The target is an IPT/TIG domain-containing protein from Roseateles.

Target sequence: MPNTYYVQAQVDTPTGQIAVANYYIDKKCSQPATLPLSVALSAGACTIIQATDSTLTLVGAVFKTIGGVPVLTSNNFYPASQGSVSISMPTDDMVTKGVVLLFSDPLQVSALYPTSDPQITNET

Starting minibinder sequence: QFNFLKFLEDNYGKNEKFQEFKRWLEKNGYTKEIEEIGRAVFENAKKYPGISKKMKIRITLAILKSDVYESGDKKMFKEYVKAVNDFLKAIDNQ

This is the structural model for those sequences.
């Protein structure tokens, strides 16, 4: 069970406002990940890395829900660094976090595109 | 503790597009949520000094855009997008 996933994203054509993301277990983006994304309980985090040829740039992540319940606290925003974000997960409890990834378009630097996914769960 | 709407009022309170956006938030019941999102963004971004104030505002607005989208109210979503775009254009011209 990988603790790192790779993401490719594009702007949702119907809205022009939301990012549509696809997740992979390998850096070549040839092996699709199953949603929800899973990490080992011992991992302590889920790392998401933008694909090297992605047209959108990963800016950050926030988790919005725990177990489907809305939660926004000061500890739930994770800015990306060099196309990578690590979202904290507990090591002493199994949870599901509902996450929003944020993407920018380098050709339209003022625009930000949030996702509707992913959910991230930790497992034994 | 960081208060996002007070921050916007202090910096852009005389801007008509900000006041229109603030009224939209109050009308649609998003005032508490944007405070929580903005607090999370600004407090955690203190660890990352390369992120500008305007970028933190844009991040906050984009996260709320996801929630407004997920509400399923397409009219409200279009209104949010327009109000935000008008506000961001107005502050970029200042």
């Amino acid at each position: 069970m990988p603790n790192t996933y790779y993401v490719q994203a594009q702007v949702d054509t119907p809205t022009g406002q939301i990012a549509v993301a696809n997740y992979y277990i390998d850096k070549k983006c040839s092996q699709p990940a199953t949603l929800p994304l899973s990490v080992a309980l011992s991992a302590g985090a889920c790392t998401i890395i933008q694909a090297t040829d992605s047209t959108l740039t990963l800016v950050g992540a926030v988790f919005k829900t725990i177990g489907g319940v809305p939660v926004l606290t000061s500890n739930n925003f994770y800015p990306a660094s060099q196309g990578s974000v690590s979202i904290s997960m507990p090591t002493d409890d199994m949870v599901t976090k509902g996450v929003v990834l944020l993407f920018s378009d380098p050709l339209q630097v003022s625009a930000l595109y949030p996702t509707s996914d992913p959910q991230i769960t930790n497992e034994t | 503790q960081f208060n996002f709407l007070k921050f916007l009022e202090d910096n852009y309170g005389k801007n008509e597009k900000f006041q229109e956006f603030k009224r939209w938030l109050e009308k649609n019941g998003y005032t508490k949520e944007i405070e929580e999102i903005g607090r999370a963004v600004f407090e955690n971004a203190k660890k990352y000094p390369g992120i500008s104030k305007k970028m933190k505002i844009r991040i906050t607005l984009a996260i709320l855009k996801s929630d407004v989208y997920e509400s399923g109210d397409k009219k409200m979503f279009k209104e949010y997008v327009k109000a935000v775009n008008d506000f961001l254009k107005a502050i970029d011209n200042q």

All structures and binding effects described here are computed predictions, not measurements.

## Design 1: Ile59Val

With the mutation Ile59Val in binder helix 4, predicted affinity increases. Valine is one carbon smaller but keeps the same hydrophobic partners, target Phe77, Leu102 and Leu112. Binder Asn44 gains a hydrogen bond to the backbone of target Asn75, while binder Ser66 loses some contacts, so the smaller residue may let the helices settle differently. This design becomes the current lead.

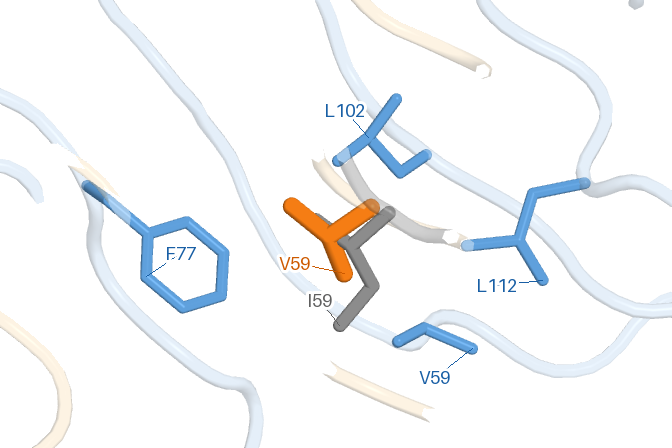
Ile59Val beside target Phe77, Leu102 and Leu112, with the old side chain gray, the new one orange and target residues blue. These views use one predicted model apiece and draw its polar contacts as dashes; the text follows the consensus of the predictions, so the two can differ.

## Design 2: Lys65Arg, Leu88His

The Lys65Arg, Leu88His variant is predicted to bind far less tightly than the current lead. In helix 4, arginine preserves lysine's hydrogen bonds to the backbone of target Gln17 and Leu112, but loses the one to the Gln17 side chain. In helix 5, histidine gives up leucine's contact with target Ala111. Either loss could contribute.

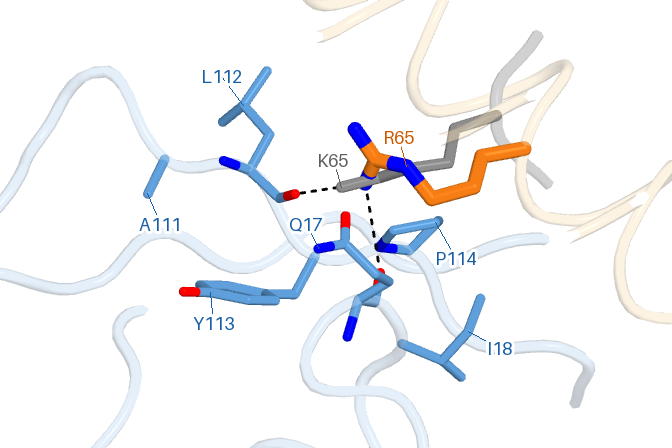
Lys65Arg among target Gln17, Ile18, Leu112 and Pro114.

## Design 3: Ala40Met, Asn44Asp

For Ala40Met with Asn44Asp, both in helix 3, the predicted outcome is a gain of affinity. Alanine hardly reaches the target, whereas methionine lies against its Val62, Asn76 and Phe77. Aspartate extends hydrogen bonding along the target backbone from Asn75 to Asn76 and Phe77, plausibly because a carboxylate suits exposed backbone NH groups. Either mutation may be responsible, and both pass into the current lead.

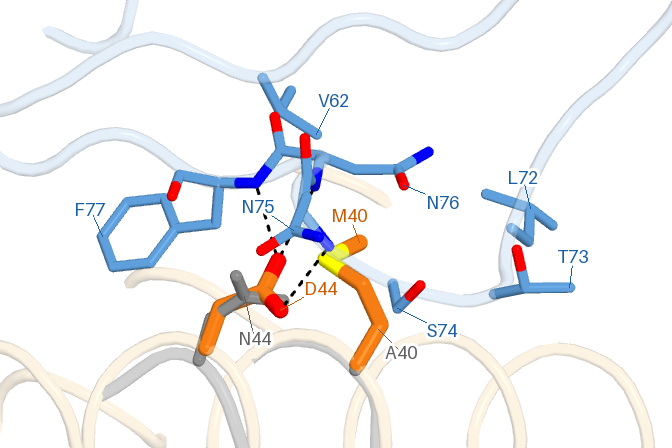
Asn44Asp and Ala40Met beside target Val62 and the stretch from Leu72 to Phe77.

## Design 4: Glu36Tyr, Lys65Arg

According to the model, Glu36Tyr with Lys65Arg probably impairs recognition. Where glutamate only grazes target Leu72, the tyrosine in helix 3 covers Pro70, Val71 and Leu72 and bonds to that stretch of backbone. Binder Arg65, however, again lacks the bond to the target's Gln17 side chain. The added contacts do not rescue the pair.

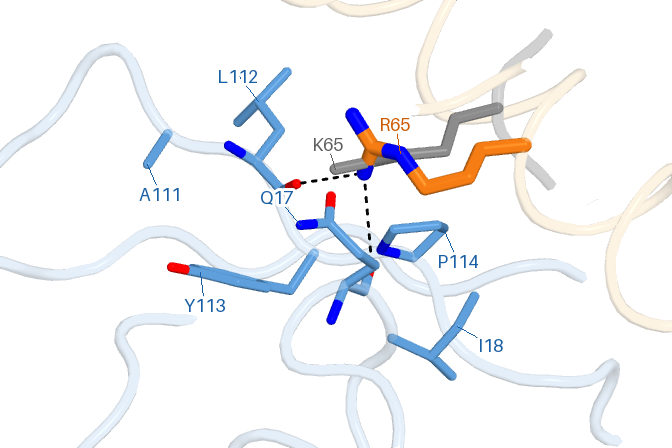
Lys65Arg near target Gln17, Ile18, Leu112 and Pro114.

## Design 5: Ile63Leu, Glu70Asp, Leu88Lys

Predicted affinity for the Ile63Leu, Glu70Asp, Leu88Lys variant goes down. In helix 4, Leu63 adds contact with target Val100, and Asp70 bonds to target Ser116. Binder Lys88 trades packing against target Ser110 and Ala111 for a bond to the Ser110 backbone, while binder Asp44 and Arg58 lose backbone bonding. The losses may outweigh the gains, but no mutation can be singled out.

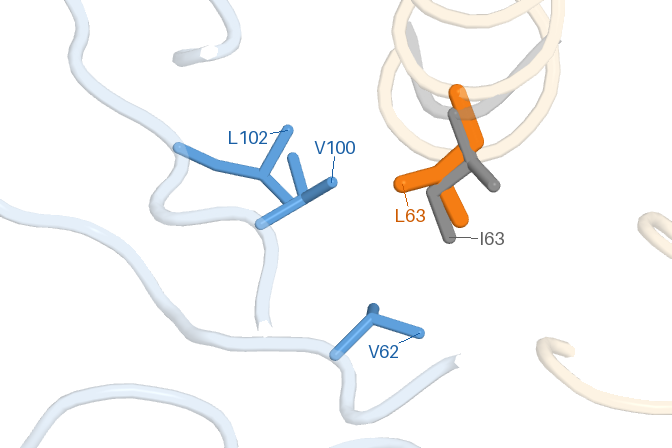
Ile63Leu beside target Val62, Val100 and Leu102.

## Design 6: Arg58Ser

Modelled with the target, the Arg58Ser variant seems no different as a binder. This helix 4 position loses its hydrogen bonds to the backbone of target Val109 and Ser110 but still touches Leu112. Those bonds may barely repay the cost of immobilizing and desolvating arginine. The current lead keeps Arg58.

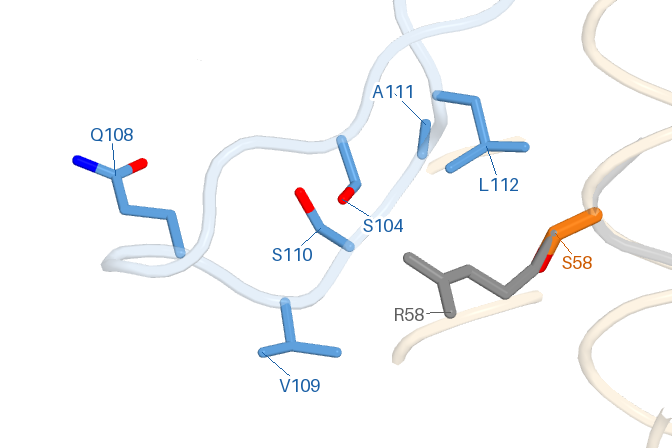
Arg58Ser beside target Val109, Ser110 and Leu112.

## Design 7: Met55Trp

With Met55Trp in helix 4, affinity is expected to decrease. Methionine only brushes target Leu112, while tryptophan reaches the target's Val59 and Phe77. Binder Arg58 meanwhile loses its bond to target Ser110, and binder Leu88 leaves target Ala111. The bulky ring may gain its contacts at its neighbours' expense.

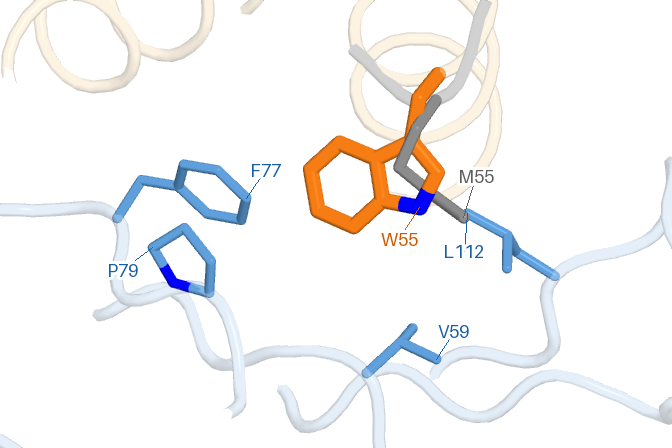
Met55Trp among target Val59, Phe77, Pro79 and Leu112.

## Design 8: Lys65Arg

The variant carrying Lys65Arg alone is predicted to bind far less tightly than the current lead. Its backbone bonds survive, but the bond to the target's Gln17 side chain disappears once more. Lysine's compact ammonium group apparently fits a cluster of acceptors that the flat guanidinium cannot fully satisfy. This mutation could account for the losses in designs 2 and 4.

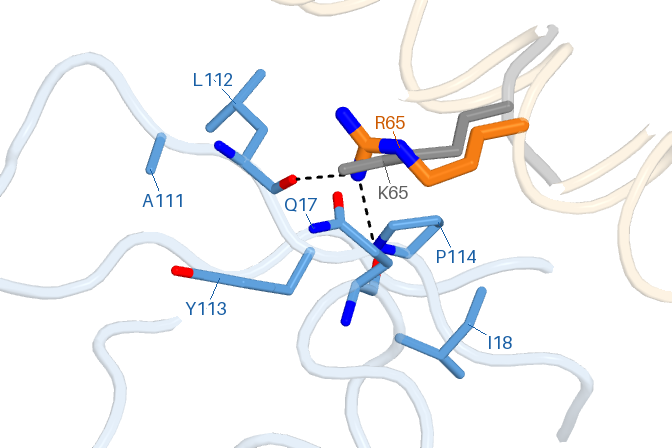
Lys65Arg with target Gln17, Leu112 and Pro114.

## Design 9: Ile63Trp, Ser71Thr, Val81Ser

For Ile63Trp, Ser71Thr and Val81Ser together, the prediction is a gain of affinity. Tryptophan keeps target Val62 and exchanges Leu102 for Lys64 and Asn76. In helix 5, Ser81 still touches target Gln17, and nearby Asn85 gains a hydrogen bond to that glutamine. Binder position 71 makes no lasting contact before or after. The broad ring or the new bond could explain the gain, and all three mutations join the current lead.

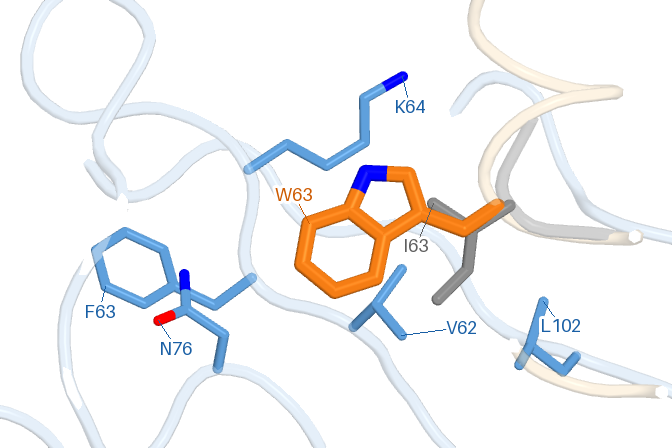
Ile63Trp among target Val62, Lys64, Asn76 and Leu102.

## Design 10: Asp44His, Ser66Arg

In the model, Asp44His with Ser66Arg probably impairs recognition. Histidine bonds to the target backbone at Ser74 instead of Asn76 and Phe77. In helix 4, arginine replaces serine's hydrogen bond to target Lys64 with a nearby positive charge, and binder Glu70 loses its salt bridge to that lysine. Both mutations plausibly spoil a polar match.

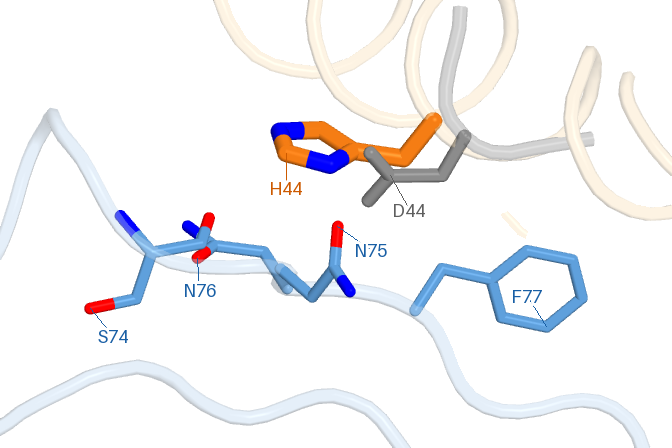
Asp44His beside target Ser74, Asn75, Asn76 and Phe77.

## Design 11: Lys47Gln

Predicted affinity for the Lys47Gln variant stays about the same. Either side chain hydrogen-bonds from helix 3 to target Asn75, which suggests that this contact needs no charge. The current lead is unchanged.

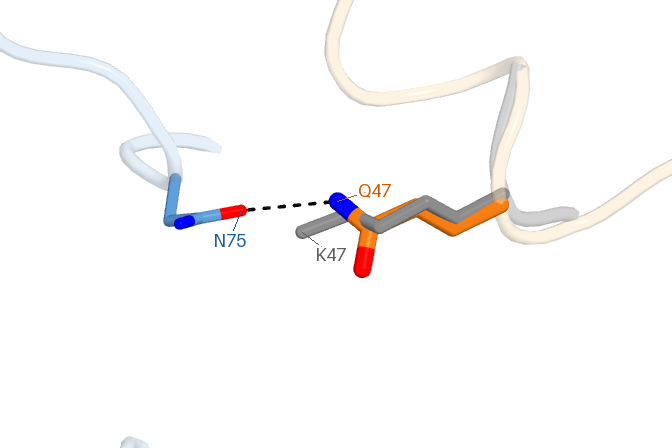
Lys47Gln beside target Asn75.

## Design 12: Arg58Val, Trp63Val, Ser81Leu

Modelled in the complex, the Arg58Val, Trp63Val, Ser81Leu variant appears to be a much weaker binder. Its Val58 loses the bond to target Ser110, and its Val63 trades target Lys64 and Asn76 for Val100 and Leu102. Binder Leu81 still touches target Gln17, but binder Lys65 no longer packs there and Asn85 loses its bond. The bond from binder Ser66 to target Lys64 also goes. Crowding around Gln17 is one possible cause.

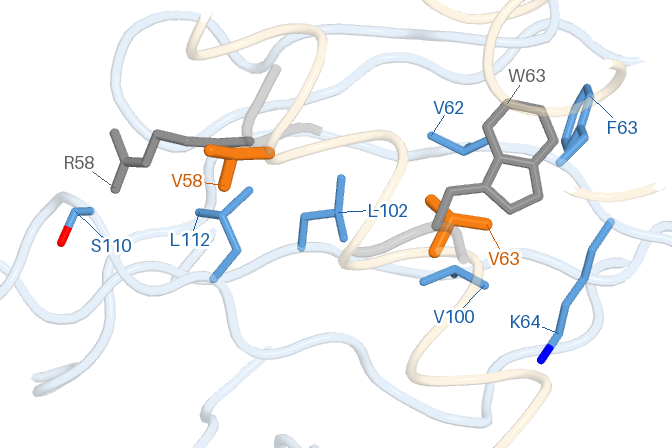
Trp63Val and Arg58Val with target Val62, Lys64, Leu102, Ser110 and Leu112.

## Design 13: Val59Glu, Tyr69Glu, Leu88Tyr

With Val59Glu, Tyr69Glu and Leu88Tyr, predicted affinity falls sharply. The variant cannot be placed reliably on the target, so its contacts are unknown. In the current lead, Val59 meets target Phe77 and Leu102, Tyr69 meets target Ile18, and Leu88 meets target Ser110 and Ala111. Carboxylates are probably costly against the first two, nonpolar, patches, though the larger residue at 88 may also matter.

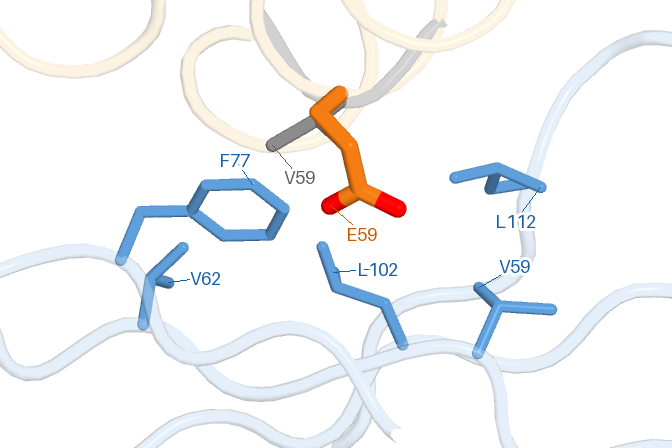
Val59Glu, laid onto the current lead's pose, near target Phe77, Leu102 and Leu112.

## Design 14: Phe18Tyr, Met55Glu, Trp63Val

The Phe18Tyr, Met55Glu, Trp63Val variant is predicted to bind about as tightly as the current lead, which stays in place. Binder position 18, in helix 2, remains off the interface, and position 55 remains marginal. Binder Val63 retains only target Val62, and binder Ser66 and Asp67 lose their polar links to target Lys64. The contacts do not explain why this is tolerated, but the result suggests that Trp63Val alone does not account for design 12.

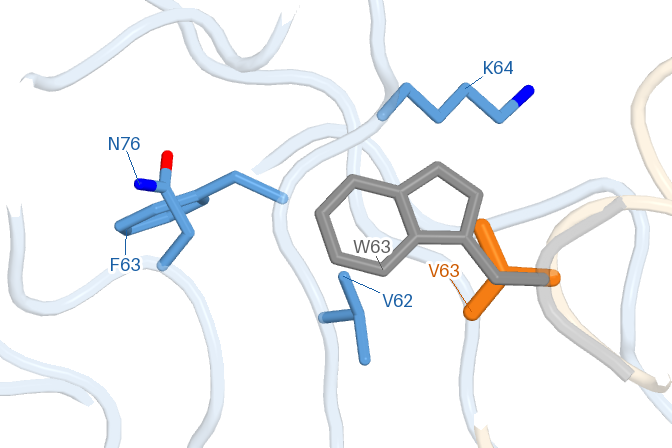
Trp63Val beside target Val62, Lys64 and Asn76.

## Design 15: Met40Ala, Arg58Lys, Tyr69Phe

For Met40Ala, Arg58Lys and Tyr69Phe, the predicted outcome is essentially unchanged affinity. Lysine keeps the bond to the backbone of target Ser110, and phenylalanine stays against target Ile18. Alanine gives up most of the contact with target Leu72, hinting that Asn44Asp matters more than Ala40Met in design 3. None of the three is carried forward.

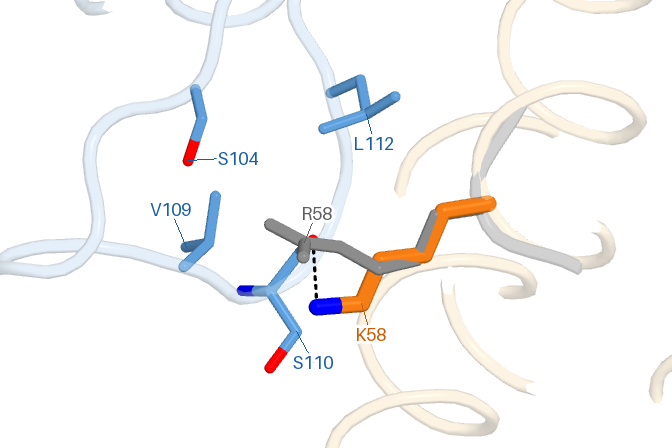
Arg58Lys beside target Val109, Ser110 and Leu112.

## Design 16: Arg58Met, Ala62Phe, Leu88Gly

According to the model, combining Arg58Met, Ala62Phe and Leu88Gly probably impairs recognition. Methionine swaps the bond to target Ser110 for wider packing. In helix 4, Phe62 spreads beyond alanine's partner, target Leu112, to Leu102, Phe103, Tyr113 and Pro114. Glycine loses most of leucine's contact and may destabilize helix 5, or the new ring may crowd the interface.

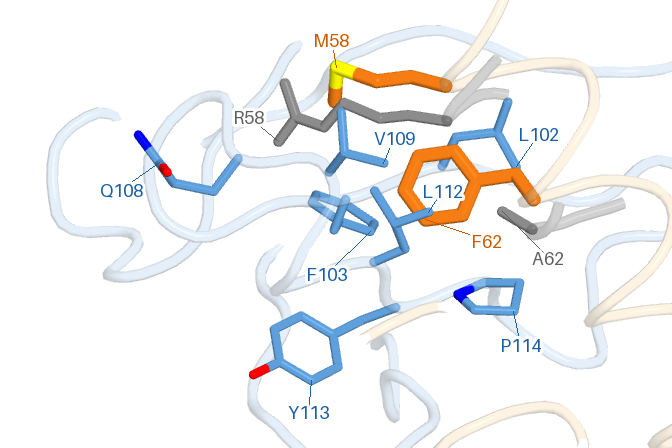
Arg58Met and Ala62Phe among target Leu102, Val109, Leu112 and Pro114.

## Design 17: Tyr48Phe

Predicted affinity for the Tyr48Phe variant holds roughly steady. Either ring in this binder loop rests on target Pro79, so the hydroxyl appears dispensable. The current lead keeps tyrosine.

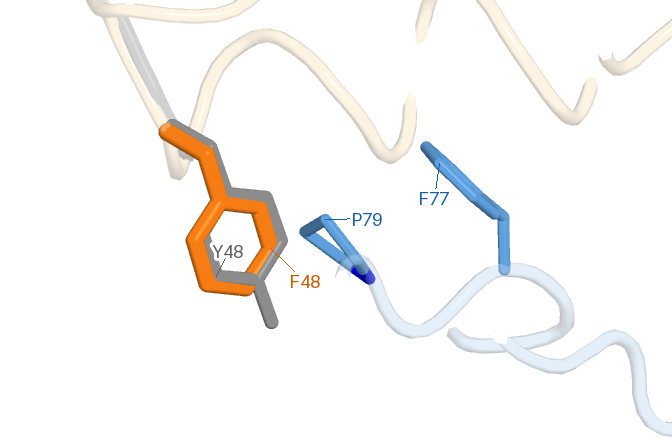
Tyr48Phe beside target Phe77 and Pro79.

## Design 18: Tyr69Phe

Modelled with the target, the Tyr69Phe variant seems to bind much like the current lead. The helix 4 ring still lies against target Ile18, a nonpolar contact that presumably needs no hydroxyl. The mutation is not retained.

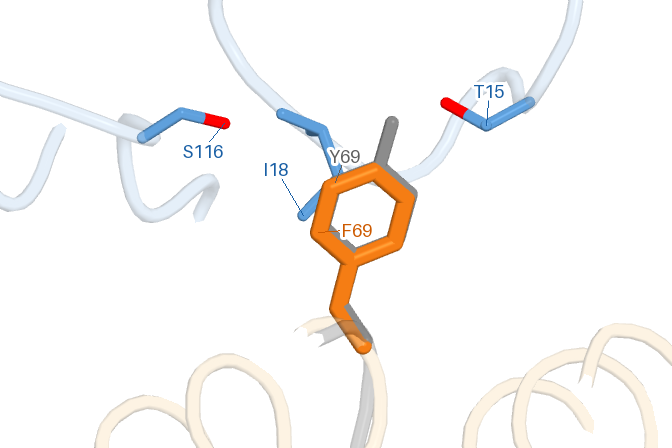
Tyr69Phe near target Thr15, Ile18 and Ser116.

## Design 19: Glu36Asp, Arg58Asp

With Glu36Asp and Arg58Asp, affinity is expected to stay about level. The binder's shorter Asp36 scarcely reaches target Leu72, and its Asp58 loses the bond to target Ser110 while still touching Leu112. New contacts from binder Asn85 to target Ser110 and Ala111 may compensate. Neither mutation is adopted.

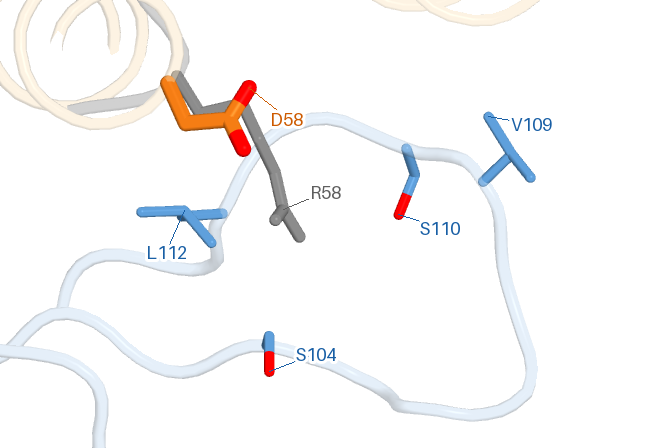
Arg58Asp beside target Val109, Ser110 and Leu112.

## What the predictions favor

The best design overall is design 9, predicted to bind far better than the start. It carries Ala40Met, Asn44Asp, Ile59Val, Ile63Trp, Ser71Thr and Val81Ser.

Final sequence: QFNFLKFLEDNYGKNEKFQEFKRWLEKNGYTKEIEEIGRMVFEDAKKYPGISKKMKIRVTLAWLKSDVYETGDKKMFKEYSKAVNDFLKAIDNQ

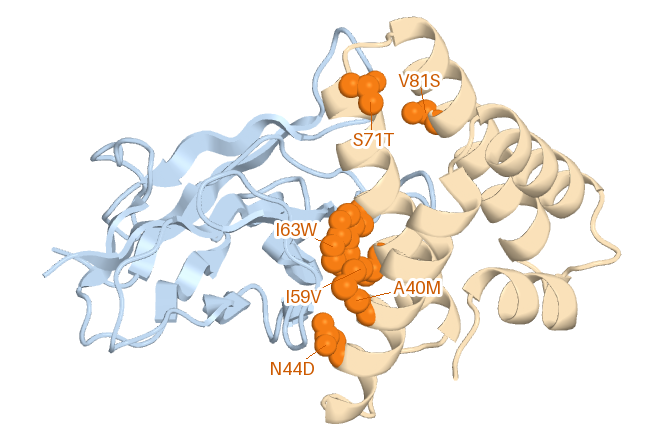
The final complex, with the target pale blue, the binder pale orange and side chains that differ from the start as orange spheres.

The clearest predicted preference is for lysine at binder position 65, bonding to both the side chain and backbone of target Gln17 and to the backbone of Leu112. Even arginine is a poor substitute. Nearby, the best design has a small Ser81 and a hydrogen-bonding Asn85.

Along helix 4, the predictions favor a compact hydrophobic valine at 59 against target Phe77 and Leu102. The best design adds alanine at 62, a nonpolar side chain at 63 and an aromatic ring at 69, while its Ser66, Asp67 and Glu70 complement target Lys64. In helix 3, aspartate at 44 appears to suit the target backbone at Asn76 and Phe77. Binder position 58 accepts varied side chains, and 47, 48 and 69 accept the similar residues tried.

Besides Arg65, the predictions disfavor tryptophan at binder position 55. Less certainly, because these mutations come only in combinations, they argue against glutamate at 59 or 69, histidine at 44, arginine at 66, added bulk at 62 or 81, and replacing Leu88. Extra contacts are no guarantee of better predicted affinity when existing ones are disturbed.